Minibinder variants against a bacterial 5'-nucleotidase

Target sequence: MPIDFTNTLVVGISSRALFDLEEENKIFEEQGVVAFREFQKQHETTILKKGTGFHIVKALLNLNKFAIDDKRLVEVIVMSKNSPETGLRVLNSIIQYELDITRSAFTGGEPLYDYIDAFSVDLFLSKDEEDVQKVIDSNSASAAFNL

Starting binder: DEEEVEVEEEEDDDDGGRYVYRFKKKGDTEKLYFYIRKVNPPKDLILKVIADILIELIVNEEELLAEAESDEELDEIIAKALKPAFDLLMKENN

Modelled complex:
């Protein structure tokens, strides 16, 4: 049975929308997957740059300071198709930026839309137009935004 | 700037209406869009307000960053814009 978040706005955001991975993507494009994975492993503790969705997510999470009886107003779930090396950097960056995000779904390359219903996502934020379109077509989230 | 925002409202008898936002940011050829499925109030109102804020952030990012003296100030500006919509949510559920 899906979790009922009637009074909670559930936001699913792709890791590439939350953080800026342009430098890492350029290494993948110019040097290939082996160099990319080595780069991510070597920079495991280097904080990722803020992405387009960072500030809206931070602001939404800050609304929880108005929560009554410890009931969250906003829940954010990070969703990622990234490699394990990039996934670890995403999690480390969440901790270092002190984002109150405790739920994540790392799919290992699987499409993100299958997880939207499982997490009861109301709002889906992604930089991947194909993923956004699939969420819209399947009516799996209440809203979707292509960042 | 040549940034455009288009809002299209689609209604569907089976699963309610949808709102579609499309715009083109100057110097960026990607269309950004936002779809809102009709849901129970006040969530649909909150989602529309979030859509407006997201569009404003993306369309006016450079201007907003220049006005804010820090990332923390930018975060506060966004939170102030969101607060009234969430006050409605809190009021109806209490």
């Amino acid at each position: 049975m899906p979790i009922d978040f009637t009074n909670t706005l559930v936001v699913g955001i792709s890791s590439r929308a939350l953080f800026d991975l342009e430098e890492e993507n350029k290494i993948f494009e110019e040097q290939g997957v082996v160099a990319f994975r080595e780069f991510q492993k070597q920079h495991e503790t280097t904080i990722l740059k803020k992405g387009t969705g960072f500030h809206i997510v931070k602001a939404l999470l800050n609304l929880n300071k108005f929560a009554i009886d410890d009931k969250r107003l906003v829940e954010v779930i990070v969703m990622s198709k990234n490699s394990p090396e990039t996934g670890l950097r995403v999690l480390n960056s969440i901790i270092q930026y002190e984002l109150d995000i405790t739920r994540s779904a790392f799919t290992g390359g699987e499409p993100l839309y299958d997880y939207i219903d499982a997490f009861s996502v109301d709002l889906f934020l992604s930089k991947d137009e194909e993923d956004v379109q699939k969420v819209i077509d399947s009516n799996s989230a209440s809203a979707a935004f292509n960042l | 700037d040549e940034e455009e925002v288009e809002v299209e409202e689609e209604e569907d008898d089976d699963d309610g209406g949808r709102y579609v936002y499309r715009f083109k940011k100057k110097g960026d050829t990607e269309k950004l869009y936002f779809y809102i499925r009709k849901v129970n109030p006040p969530k649909d109102l909150i989602l529309k307000v979030i859509a407006d804020i997201l569009i404003e952030l993306i369309v006016n990012e450079e201007e907003l960053l220049a006005e804010a003296e820090s990332d923390e100030e930018l975060d506060e500006i966004i939170a102030k814009a969101l607060k009234p919509a969430f006050d409605l949510l809190m009021k109806e559920n209490n």

All structures and binding effects described here were predicted by computation, not measured in the laboratory.

Variant 1. When introduced into the starting binder, the initial reference, R18K/V39I was predicted to impair binding. On the second strand, R18 had grazed target I136 and N139, whereas lysine only brushed N139. Loop position 39 lay against target S142 with either side chain, and binder F86 gained contact with target F66. These small differences did not explain the decline, and the mutations were dropped.

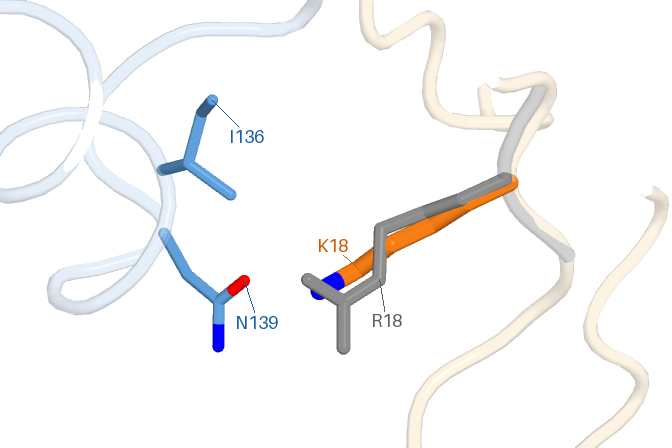
R18K beside target I136 and N139, with the old side chain in gray, the new one in orange and target residues in blue. Here and below, any dashes link polar atoms that lie close in one sampled model; the description keeps to bonds found in a majority of the models.

Variant 2. Compared with the reference, L47M/L89K was predicted to reduce affinity sharply. L47, on the first helix, had rested against target L123, S142 and A143, while L89, on the second, had only skimmed target N7. The variant could not be placed reliably on the target. Methionine may have fitted the leucine's site poorly, or the new charge may have been unwelcome. Neither was kept.

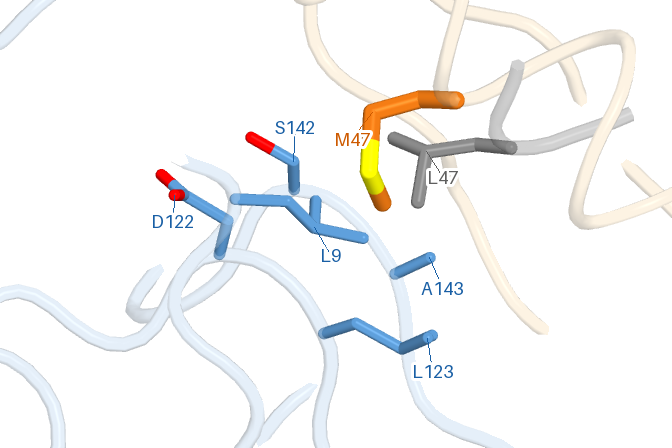
L47M with target L9, D122, L123, S142 and A143.

Variant 3. D71R/I78S/L89K probably left the binder holding the target less tightly, and was discarded. On the second helix, D71 had formed a salt bridge with target K50, and I78 had covered target H55 and A59. No dependable binding mode emerged. Arginine would put a positive charge near K50 and serine would remove nonpolar surface, both plausible costs, although L89K could also have contributed.

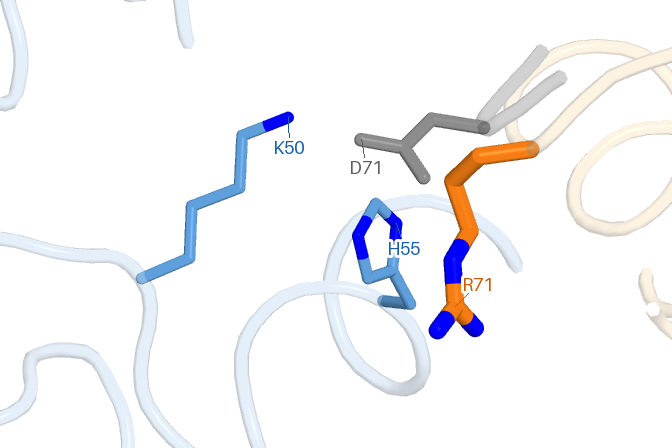
D71R with target K50 and H55.

Variant 4. In the model, R37V/K43S/M90I impaired binding and was not retained. R37, on the third strand, had hydrogen-bonded to the backbone of target N139 and A141. Binder K43 had made a salt bridge with target D122, and M90 had lain against target I68 and L73. The variant's placement was uncertain, but valine and serine could not have reproduced the reach and charge of the residues they replaced.

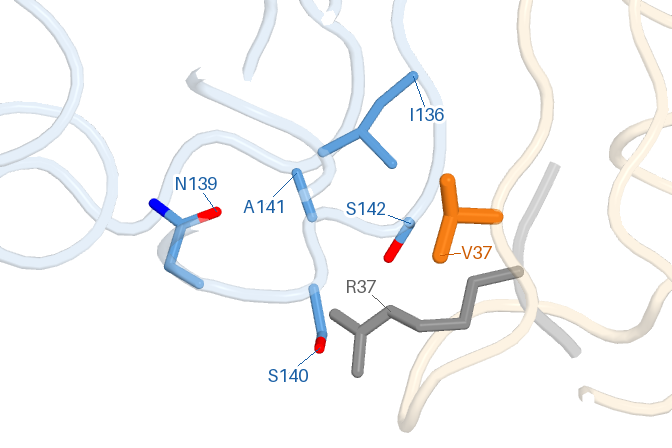
R37V with target I136, N139, S140, A141 and S142.

Variant 5. Relative to the reference, K43S/L54F was expected to lower affinity, so it was set aside. L54, on the first helix, had sat against the hydrophobic target residues I56 and F145. The new complex was too uncertain to read. A rigid ring may have crowded that site, but the mutation at 43 again removed the charge that paired with target D122, so the causes could not be separated.

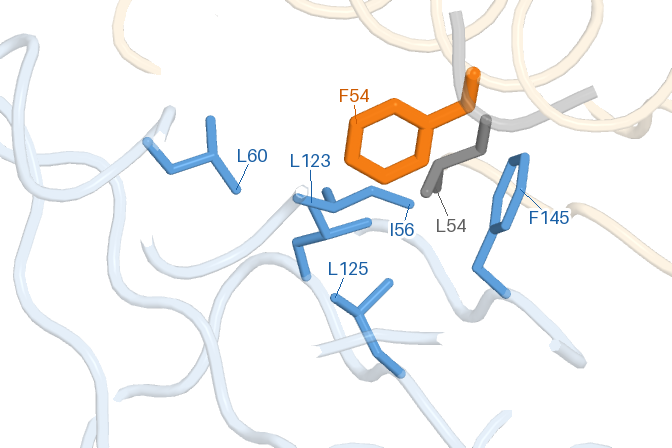
L54F with target I56, L60, L123, L125 and F145.

Variant 6. L57F/K83A probably left binding about as tight as before. Phenylalanine settled against target I56, which the first helix's L57 had only grazed. On the second helix, alanine gave up the contact K83 had made with target F66, and binder L47 lost target L123. Gains and losses may have cancelled, and the reference was unchanged.

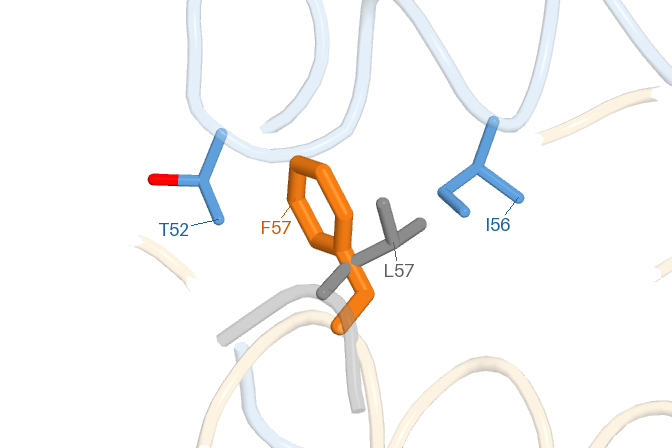
L57F with target T52 and I56.

Variant 7. Introducing R37K/D75E/F86I improved predicted binding, and this variant became the reference. K37 kept the backbone pairing with target S142 but lacked arginine's hydrogen bonds to target N139 and A141. On the second helix, E75 preserved the hydrogen bond to target H55 and the contact with K58, and the longer side chain also lay against H55. I86 retained target L63 and L73 but lost phenylalanine's contacts with L9, L60 and V74. Binder A79 gained target A59. A smaller residue at 86 may have let the helix sit better, though no mutation could be credited alone.

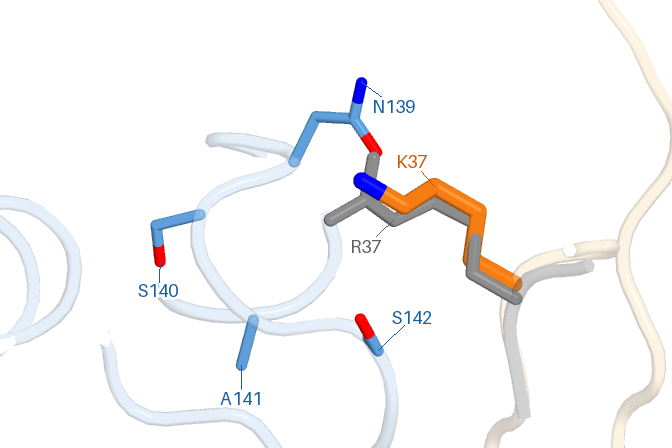
R37K with target N139, S140, A141 and S142.

Variant 8. Against the new reference, L54R/L74N was predicted to weaken affinity severely and was not adopted. L54 had contacted target I56 and F145, and L74, on the second helix, had leaned on target H55. No reliable arrangement was found. Burying a charge among hydrophobic residues is costly, which may account for the loss, as may the polar replacement beside H55.

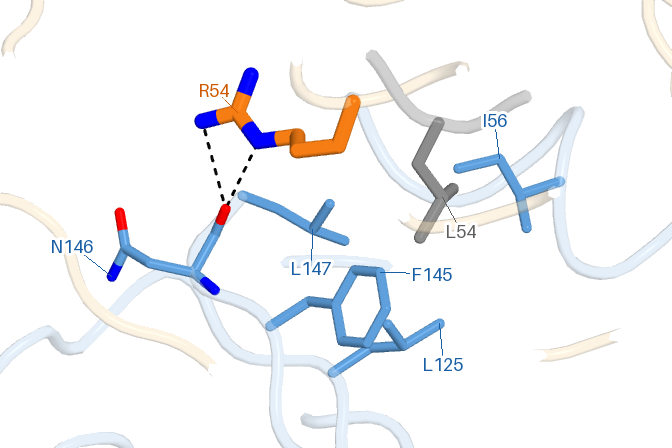
L54R with target I56, L125, F145, N146 and L147.

Variant 9. K31G/L54T probably loosened binding and was dropped. Glycine removed the third strand's faint contacts with target E129 and N146. Threonine kept target I56 but exchanged F145 for L123, and the binder shifted. Binder F23 also lost F145, and Y33 lost its backbone hydrogen bond to target N146. A short, polar residue at 54 may have filled the site inadequately, or glycine may have loosened the strand.

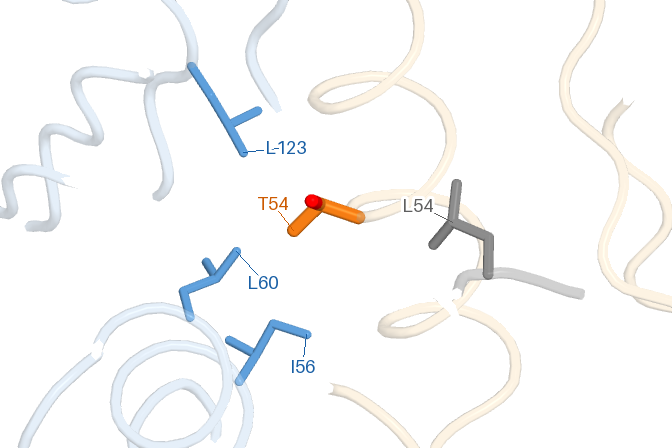
L54T with target I56, L60 and L123, the old binder laid onto the new pose.

Variant 10. When made together, L74R/E75S/L82M greatly impaired computed binding and was discarded. All three positions were on the second helix: L74 and E75 had engaged target H55, E75 had also touched target K58, and L82 had met target L60. The resulting placement was unreliable. Removing an acid and adding a base near K58 probably suited this surface poorly.

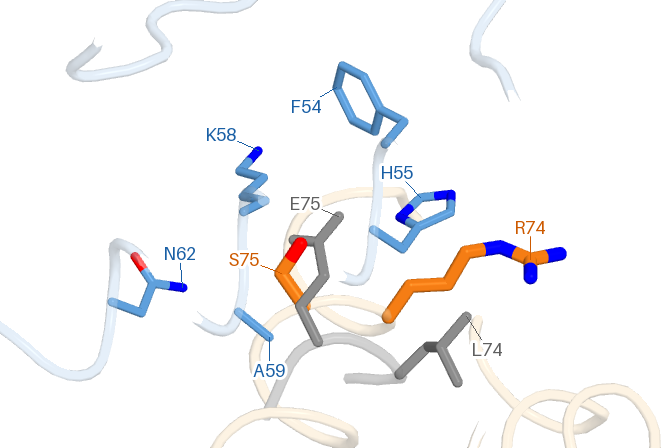
E75S and L74R with target F54, H55, K58, A59 and N62.

Variant 11. Compared with the reference, I78L/E92M was predicted to reduce affinity. Leucine contacted target H55 and A59 just as isoleucine had, and position 92 made no lasting contact in either form. Binder K37 no longer lay against target S142, but the contacts offered no clear explanation. The reference stood.

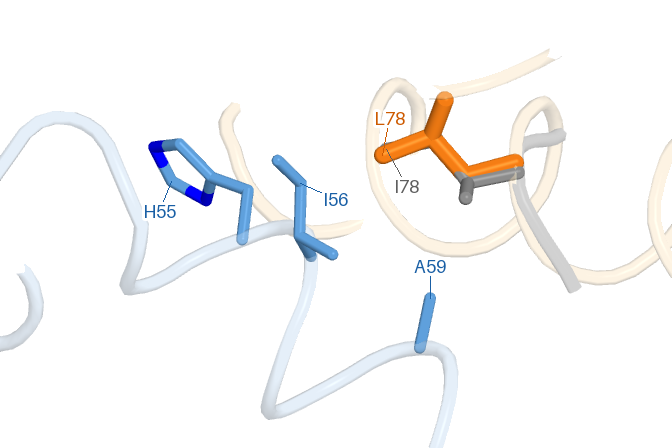
I78L with target H55, I56 and A59.

Variant 12. E75Y/L89V probably left the binder less tightly bound and was not kept. Tyrosine maintained the hydrogen bond to target H55 and the contact with K58, but without a negative charge. Valine lost the contacts L89 made in this reference with target N7 and L9. The binder moved, and its A79 and L82 came away from target A59 and L60, suggesting a less well seated second helix.

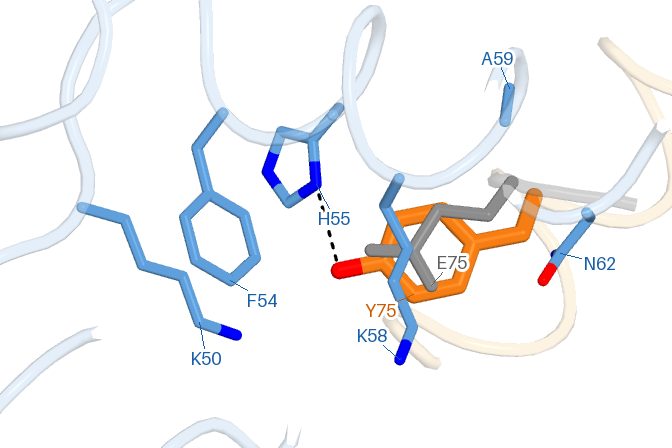
E75Y with target K50, F54, H55, K58, A59 and N62.

Variant 13. In this binder, F23Y/A79M had little effect on predicted binding and was not carried forward. Tyrosine on the second strand lost the contact F23 had made with target F145. Methionine reached beyond target A59 and L63 to N62, K65 and F66. The broader contact may have been offset by the loss at F145.

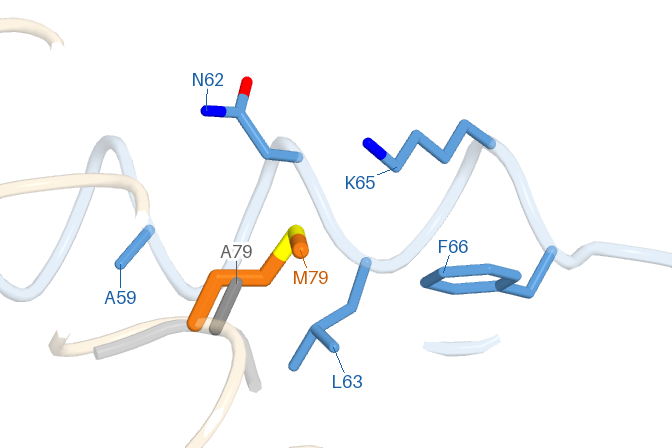
A79M with target A59, N62, L63, K65 and F66.

Variant 14. I58V/N94L was expected to preserve the reference's affinity. On the first helix, valine still reached target F145, as isoleucine had. The last residue, previously free, formed a backbone hydrogen bond with target T6. Both changes seemed tolerated, but the reference remained as it was.

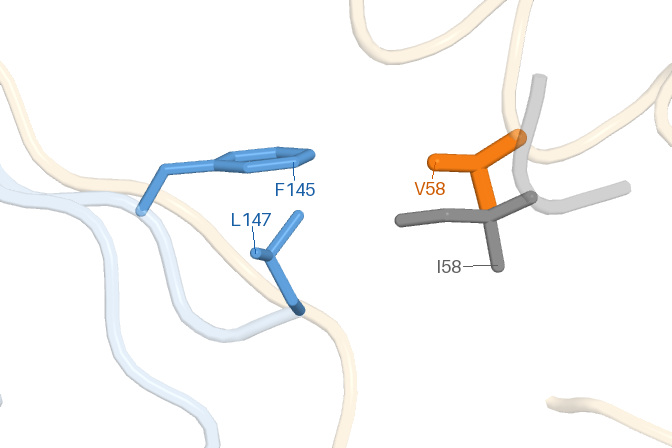
I58V with target F145 and L147.

Variant 15. K31Y/L54S probably weakened binding greatly and was discarded. Tyrosine made no lasting target contact, and serine kept target I56 but lost F145. As in variant 9, the binder shifted, F23 left F145 and Y33 lost its backbone bond to target N146. The repeat suggested that position 54 needed nonpolar bulk, although K31 was replaced both times.

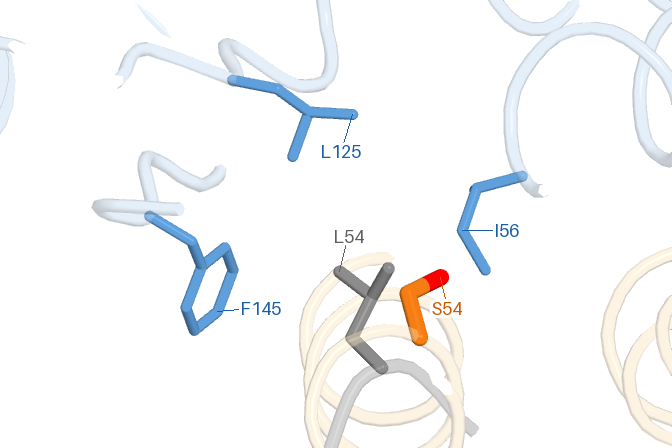
L54S with target I56, L125 and F145.

Variant 16. Adding R18Y/Y33I improved modelled binding and gave the next reference. Where R18 had only brushed target I136, tyrosine lay against I136 and N139 and hydrogen-bonded to the backbone of target A141. A ring with a polar tip plausibly suited this mixed surface. On the third strand, I33 gave up tyrosine's contacts with target E129 and V132 but kept the backbone bond to N146. The two contributions were not separated.

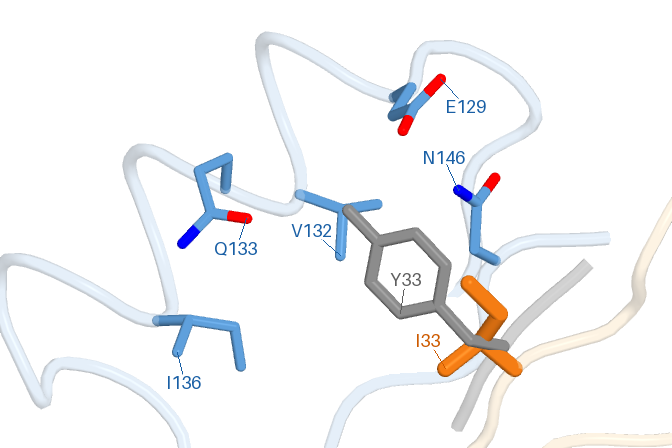
Y33I with target E129, V132, Q133, I136 and N146.

Variant 17. Relative to that reference, L54M/L57A was predicted to enhance affinity, and replaced it. Methionine kept target I56 and F145 and also reached L60, while A57 lightly touched I56. Binder I58 gained target T52 and M90 gained N7 and T8, although F23 lost F145. A long, flexible, nonpolar side chain may have filled the site better, perhaps helped by the smaller neighbour at 57.

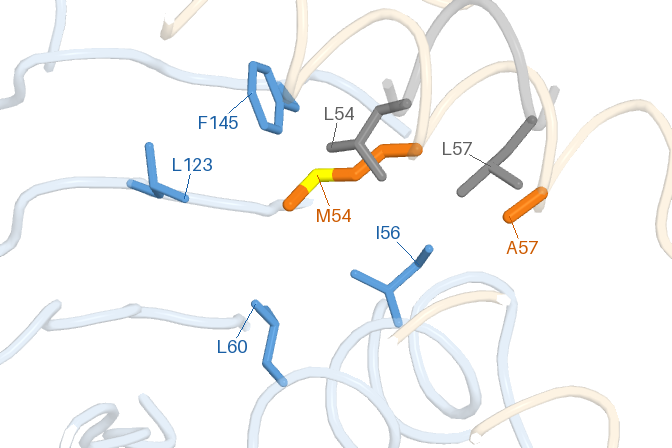
L54M and L57A with target I56, L60, L123 and F145.

Variant 18. L32Q/I55P probably left binding far weaker and was not retained. L32, on the third strand, had rested on target L147, whereas binder I55 had made no lasting target contact. The variant had no trustworthy placement. Proline probably disrupted the first helix beside M54, and glutamine would have been a poorer partner for L147.

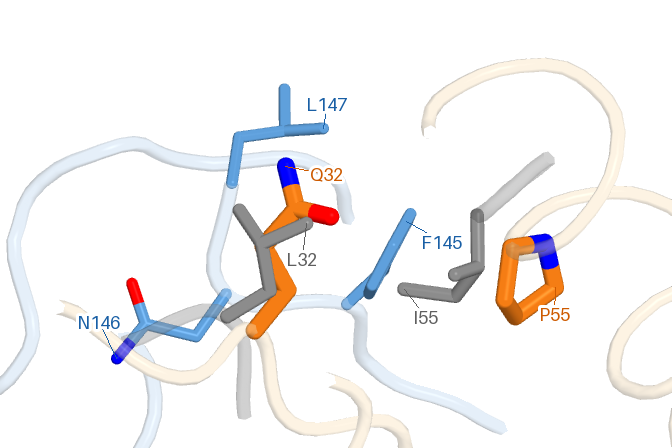
L32Q and I55P with target F145, N146 and L147.

The best design was variant 17, which carried R18Y/Y33I/R37K/L54M/L57A/D75E/F86I. Its interface was modelled with confidence, and its predicted binding was far better than the starting binder's.

Final binder: DEEEVEVEEEEDDDDGGYYVYRFKKKGDTEKLIFYIKKVNPPKDLILKVIADIMIEAIVNEEELLAEAESDEELEEIIAKALKPAIDLLMKENN

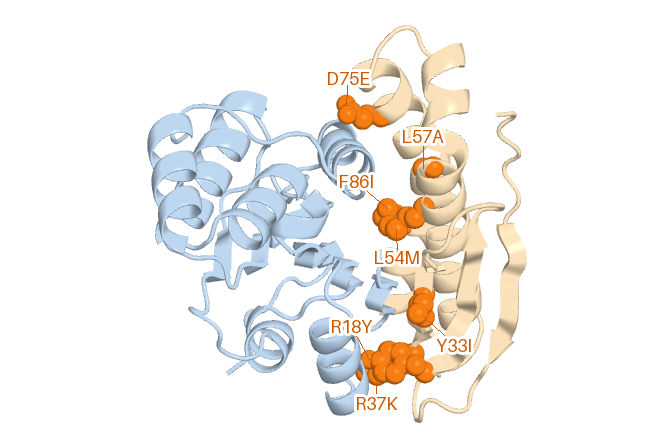
The final complex, with the target in pale blue, the binder in pale orange and side chains that differ from the start as orange spheres.

The predictions favored a binder whose third strand paired, through the backbones of positions 33, 35 and 37, with target N146, A144 and S142. Beside this strand, they favored tyrosine at binder position 18 against target I136 and N139, a long basic residue at 37, and nonpolar residues at 32 and 34 for target L147 and F145. Binder position 54 did best with a flexible hydrophobic side chain reaching target I56, L60 and F145. Along the second helix, the favored pattern was acids at 71 and 75 near target K50, H55 and K58, with aliphatic residues at 74, 78, 82 and 86 covering target H55, A59, L60 and L63.

Because mutations always came in groups, these preferences were inferences. The predictions argued against small polar, charged or aromatic residues at binder position 54, against removing the acids at 71 and 75 or the lysine at 43, and against proline within the first helix. Extra contacts alone did not reliably improve predicted binding.